# Substitutions in a minibinder against MraZ

Target, the transcriptional regulator MraZ from Micropruina: MFLGTHTPKLDDKGRFFLPAKFREELNGGLVITRQPERCLGIFTPVAYQAAADRMMSASSGLAKVRSQQRMFASGAESSAPDGQGRISVPEHLRRYAGLQREVVVIGALDHIEVWDAEAWATYAAAQEEAFAELDDEEYGAG

Starting design, a 71-residue minibinder: QSLSAFELSELIEEVENEEAAEEALKQVGSRLYSLVKKLGSDEESQRKLRRFQNAFKIFEFKLVKKLRELQ

The binder's third helix makes most of the starting contacts, touching target Leu3 and Gly4, the stretch from Ala108 to Glu113, and the helix running from Trp120 to Phe131. The binder's first helix also meets target Phe131 and Leu134. All structures and binding outcomes here are computed predictions, with no experimental measurement behind them.

## Trial 1: Ser30 to Tyr, Lys57 to Arg

Binder Ser30 only grazes target Met1, while Lys57 lies against target Ala108 and Trp120 and forms a salt bridge with Glu113. The pair is predicted to make the binder far less potent than the starting design. No reliable binding mode emerges. Arg keeps the charge, so the added bulk at either position may be the problem.

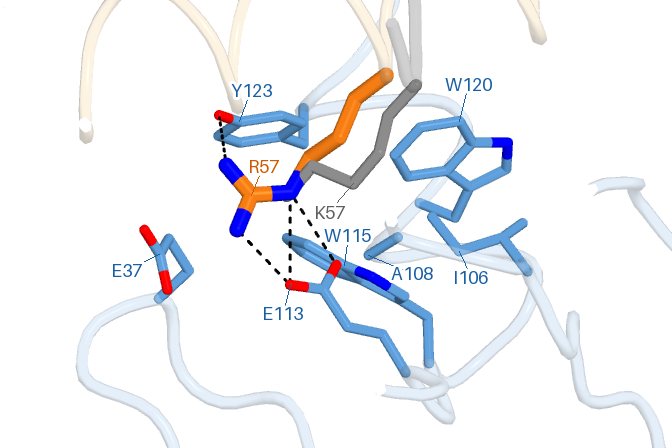
Lys57 to Arg near target Ala108, Glu113 and Trp120, with the old side chain gray, the new one orange and target residues blue. Only one of the repeated predictions is pictured each time, with dashes for its possible hydrogen bonds; the discussion ignores those that don't recur across predictions.

## Trial 2: Leu8 to Phe, Ile58 to Leu

Binder Leu8 touches target Phe131 and Leu134, and Ile58 sits among target Ala124, Gln127, Ala130 and Phe131. For predicted binding, the pair is strongly detrimental. The model cannot place the binder with confidence. Both positions stay hydrophobic, which suggests that shape matters around target Phe131.

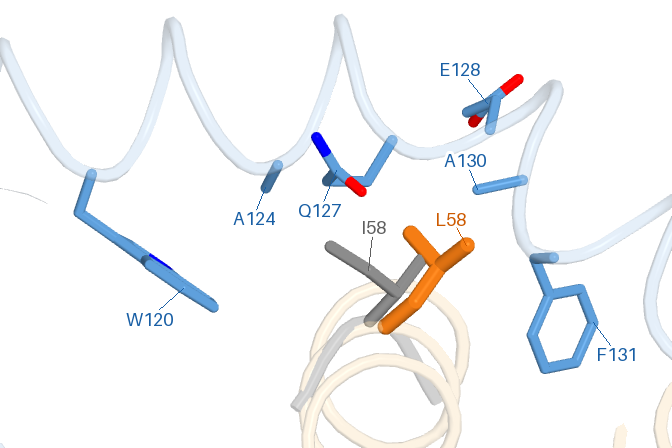
Ile58 to Leu among target Ala124, Gln127, Ala130 and Phe131.

## Trial 3: Phe56 to Asn, Phe59 to Tyr

Binder Phe56 rests on target Leu3 and Leu109, and Phe59 on target Phe131. The prediction marks this pair as sharply affinity-reducing. The binder's placement becomes uncertain. Both substitutions bring polar groups to nonpolar contacts, where they would probably shed water without finding a hydrogen-bond partner.

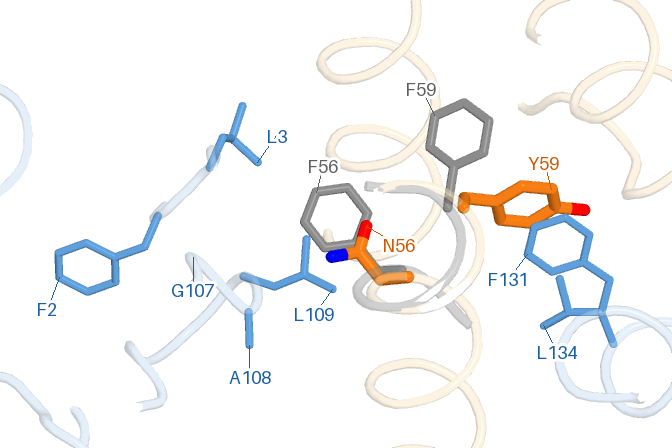
Phe56 to Asn and Phe59 to Tyr, laid onto the earlier design's pose, near target Leu3, Leu109 and Phe131.

## Trial 4: Asn54 to Leu, Phe61 to Met

Binder Asn54 hydrogen-bonds to target Tyr123 and Gln127, while Phe61 contacts target Trp120 and Ala124. These substitutions are expected to leave the binder less potent than the starting design. Leu54 touches target Tyr123, Gln127 and Ala130 but cannot keep the hydrogen bonds. Met61 retains the old partners without a rigid ring. Either loss could contribute.

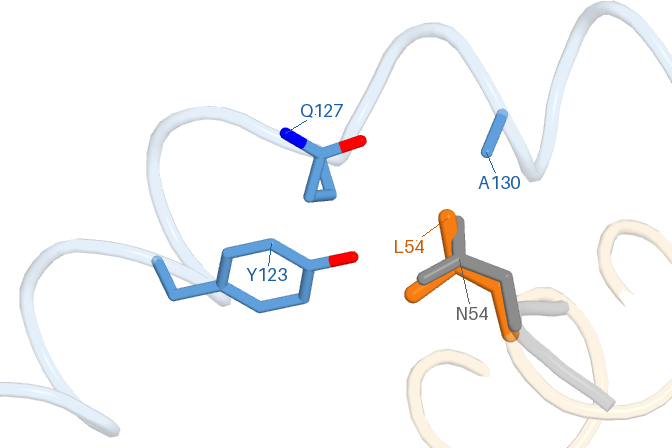
Asn54 to Leu beside target Tyr123, Gln127 and Ala130.

## Trial 5: Gln53 to Ile, Phe56 to Tyr

Binder Gln53 hydrogen-bonds to target Asp110 and touches His111, while Phe56 covers target Leu3 and Leu109. For predicted binding, the pair is very harmful. No trustworthy complex results. Ile cannot supply the side-chain hydrogen bond, and Tyr brings a hydroxyl to the leucine patch, so both are plausible causes.

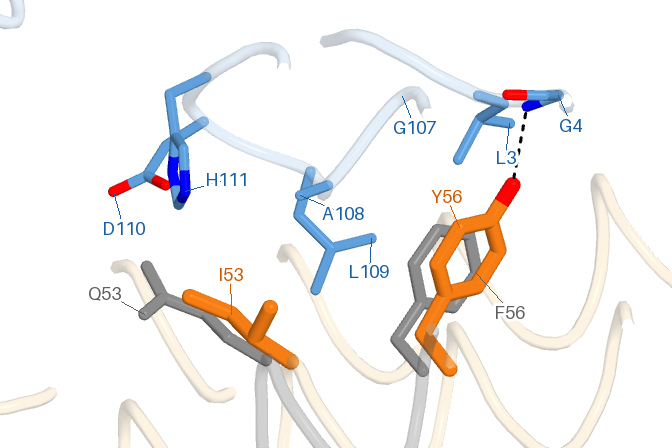
Gln53 to Ile and Phe56 to Tyr near target Leu3, Leu109, Asp110 and His111.

## Trial 6: Ser9 to Tyr

Binder Ser9, in the first helix, scarcely reaches target Phe131. The substitution is predicted to be affinity-enhancing, and this variant becomes the best design so far. Tyr9 now lies against Phe131. As the only change, it takes the credit, probably because its ring covers hydrophobic surface that serine leaves open.

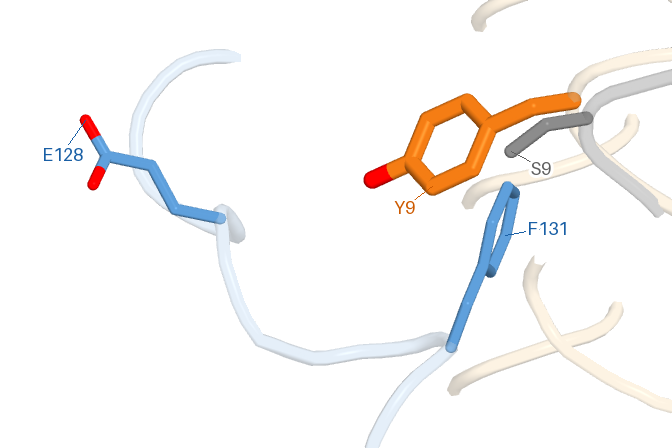
Ser9 to Tyr beside target Glu128 and Phe131.

## Trial 7: Phe56 to Ile, Phe61 to Tyr

Binder Phe56 meets target Leu3 and Leu109, and Phe61 meets target Trp120 and Ala124. The pair is predicted to make the binder more potent than the best design so far, and both are carried forward. Ile56 keeps both leucines and adds target Ala108, while Tyr61 keeps its partners. Binder Lys57 also gains target Ile106, and Lys62 forms a salt bridge with target Glu128. A compact hydrophobic side chain may seat the helix better, though neither substitution is tested alone.

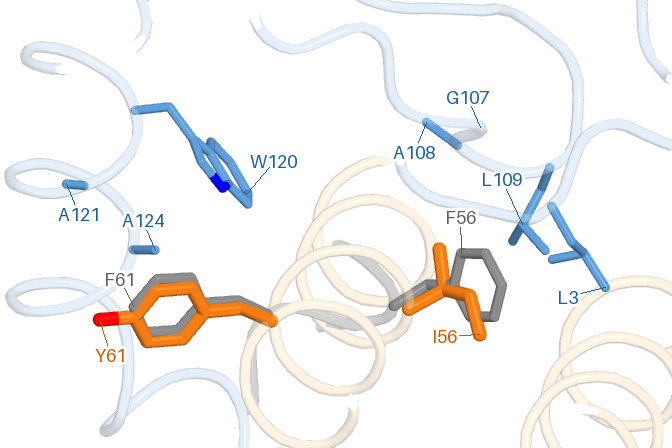
Phe56 to Ile and Phe61 to Tyr near target Leu3, Ala108, Leu109, Trp120 and Ala124.

## Trial 8: Ile56 to Glu, Tyr61 to His

Binder Ile56 nestles against target Leu3, Ala108 and Leu109, and Tyr61 against target Trp120 and Ala124. For computed binding, the pair is severely detrimental. The model finds no dependable arrangement. Burying a charge among leucines is probably costly, and the smaller, more polar His may cover its site less well.

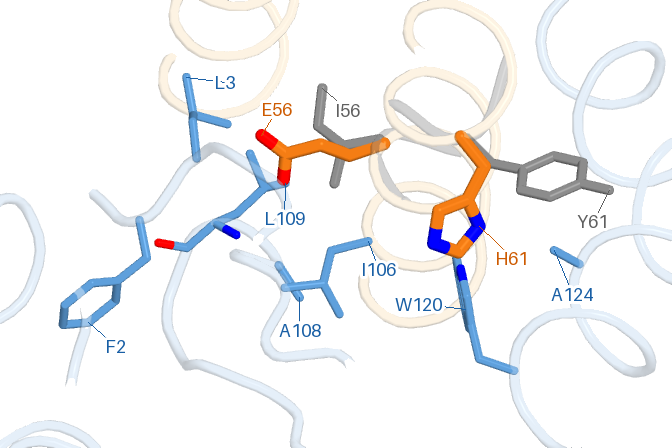
Ile56 to Glu and Tyr61 to His, laid onto the earlier design's pose, near target Leu3, Leu109 and Trp120.

## Trial 9: Ile58 to Phe, Phe59 to Trp

Binder Ile58 contacts target Ala124, Gln127, Glu128 and Phe131, and Phe59 also leans on Phe131. The prediction labels the pair strongly affinity-reducing. Phe58 keeps only Glu128 and Phe131, Trp59 has no lasting target contact, and binder Asn54 loses its hydrogen bond to target Tyr123. The larger rings may be too bulky to sit against the target helix.

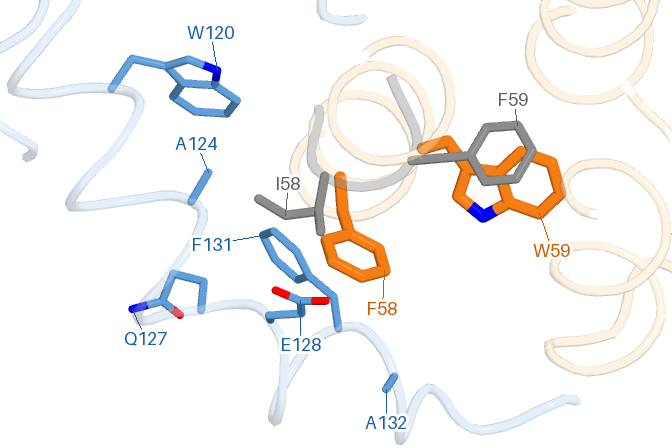
Ile58 to Phe and Phe59 to Trp near target Ala124, Gln127, Glu128 and Phe131.

## Trial 10: Gln1 to Met, Lys62 to Arg

Binder Gln1 has no consistent partner, while Lys62 touches target Phe131 and forms a salt bridge with Glu128. The pair is expected to leave the binder about as potent as the best design so far, and is not kept. Met1 stays free, and Arg62 preserves the salt bridge but loses Phe131. Either positive side chain seems adequate here.

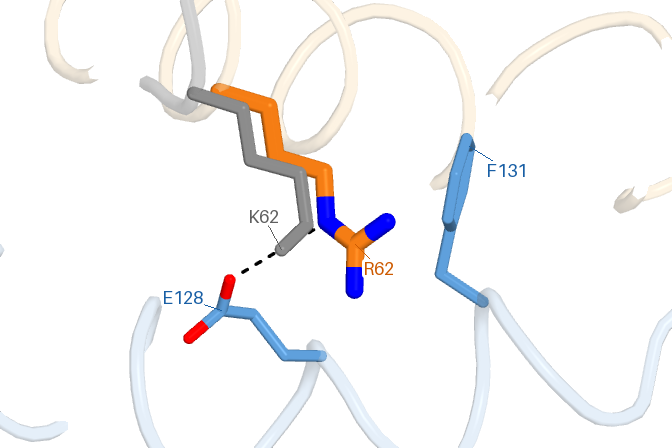
Lys62 to Arg beside target Glu128 and Phe131.

## Trial 11: Tyr9 to Phe, Glu60 to Leu

Binder Tyr9 rests on target Phe131, while Glu60 hydrogen-bonds to target Thr5 and the backbone of Gly4. For predicted binding, the pair is highly unfavorable. The binder has no convincing placement. Phe retains the ring, so the loss of Glu60's hydrogen bonds is the likelier cause, although the missing hydroxyl could also matter.

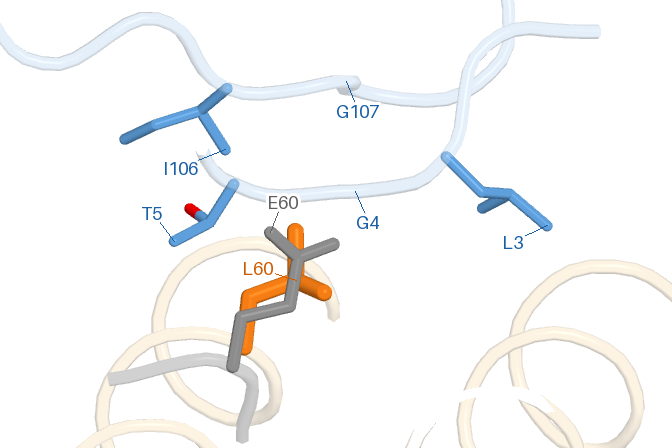
Glu60 to Leu near target Leu3, Gly4 and Thr5.

## Trial 12: Ser2 to Gly

Binder Ser2, in the opening loop, now holds no stable target contact. The substitution is predicted to be affinity-neutral and is not retained. Gly2 only brushes target Ala141, so little is apparently at stake in this side chain.

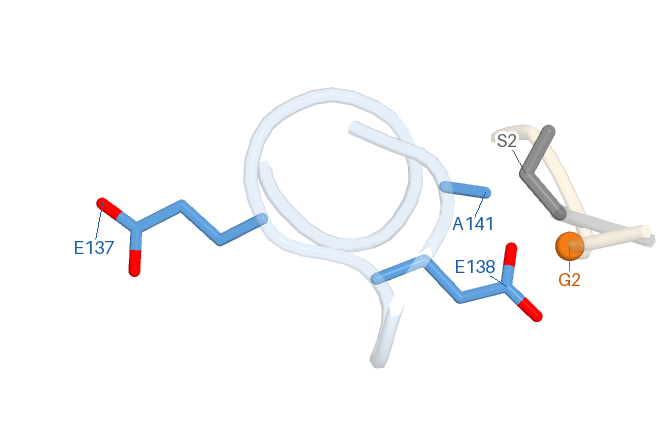
Ser2 to Gly near target Glu137, Glu138 and Ala141.

## Trial 13: Phe6 to Tyr

Binder Phe6, in the first helix, makes only glancing contact with target Asp135. The substitution is expected to leave potency about level with the best design so far, which stands. Tyr6 finds no regular partner, and its hydroxyl probably stays in solvent.

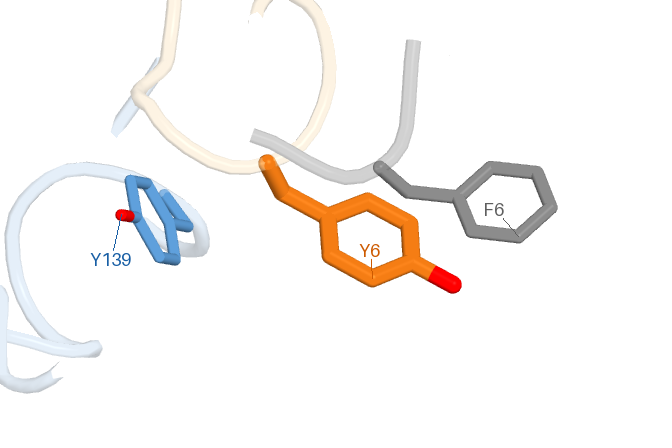
Phe6 to Tyr with target Tyr139.

## Trial 14: Phe52 to Tyr, Asn54 to Phe

Binder Phe52 touches target Leu134, and Asn54 hydrogen-bonds to target Tyr123. For predicted binding, the pair is beneficial, and both enter the best design so far. Tyr52 only skims target Leu109 and Asp136, whereas Phe54 spans target Gln127, Ala130 and Leu134. Binder Leu3 gains backbone hydrogen bonds with target Asp136, and Tyr9 gains a hydrogen bond to target Glu128. The ring at 54 may repay the lost hydrogen bond by reaching further than Leu did, but its effect cannot be separated from that of Tyr52.

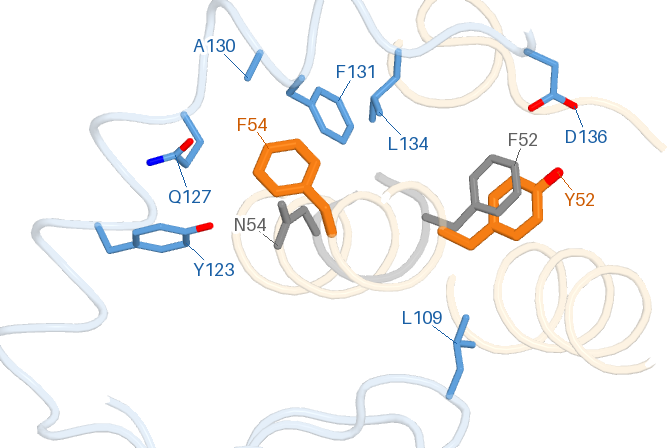
Phe52 to Tyr and Asn54 to Phe near target Leu109, Gln127, Ala130 and Leu134.

## Trial 15: Gln1 to Ser, Leu3 to Val

Binder Gln1 grazes target Asp136, while Leu3 touches target Leu134 and makes backbone hydrogen bonds with Asp136. The prediction marks the pair as affinity-neutral, and it is not adopted. Ser1 is free, and Val3 only just reaches target Asp135 and Asp136. The hydrogen bonds disappear at little apparent cost, suggesting that this loop is peripheral.

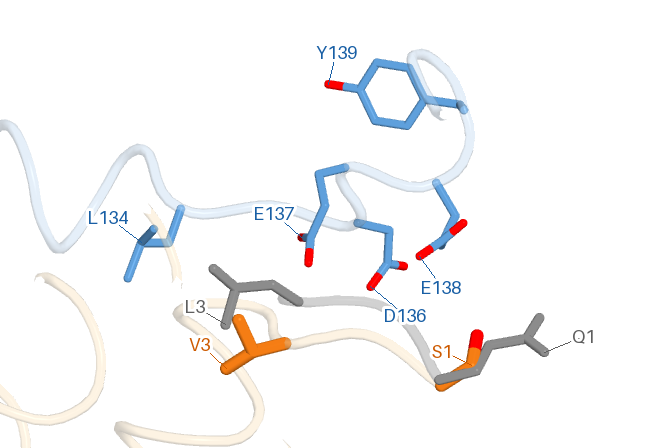
Gln1 to Ser and Leu3 to Val near target Leu134 and Asp136.

## Trial 16: Phe54 to Ile, Phe59 to Leu

Binder Phe54 covers target Gln127, Ala130 and Leu134, and Phe59 meets target Phe131. The pair is predicted to make the binder less potent than the best design so far, and is dropped. Ile54 keeps only Gln127, Leu59 loses regular contact, and binder Leu3 and Tyr9 lose their hydrogen bonds to the target. The smaller side chains probably lack the reach of the rings.

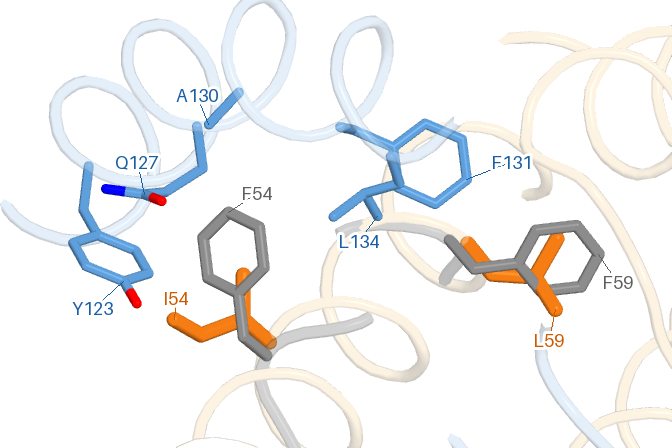
Phe54 to Ile and Phe59 to Leu near target Gln127, Ala130, Phe131 and Leu134.

## The final design

The best design overall comes from trial 14 and carries Ser9 to Tyr, Phe52 to Tyr, Asn54 to Phe, Phe56 to Ile and Phe61 to Tyr. It is predicted to bind far better than the starting design, with a confidently modelled interface.

Final sequence: QSLSAFELYELIEEVENEEAAEEALKQVGSRLYSLVKKLGSDEESQRKLRRYQFAIKIFEYKLVKKLRELQ

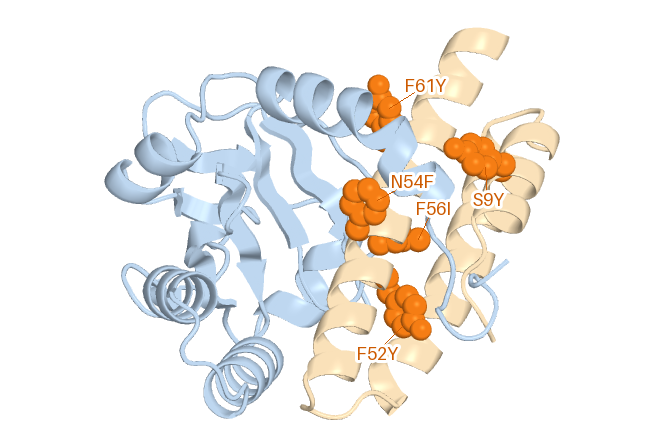
The whole final complex, with the target pale blue, the binder pale orange and the side chains that differ from the start as orange spheres.

## What this target wants

The predictions favor close hydrophobic packing around target Phe131, supplied by binder Leu8, Tyr9, Ile12, Ile58 and Phe59. They also favor Phe at binder position 54, reaching target Ala130 and Leu134, a compact nonpolar residue at 56 against target Leu3 and Leu109, and Tyr or Phe at 61 near target Ala124. Apart from Tyr9, these preferences rest on paired substitutions or contacts alone.

The favored designs keep a set of polar links: binder Gln53 to target Asp110, Lys57 to target Glu113, Glu60 to target Gly4 and Thr5, and a positive residue at 62 to target Glu128. Binder positions 1, 2, 3 and 6 tolerate the changes tried.

The predictions argue against polar or charged groups at 56, replacing Ile58 or Phe59 even with similar residues, and exchanging Gln53 or Glu60 for a hydrophobic side chain.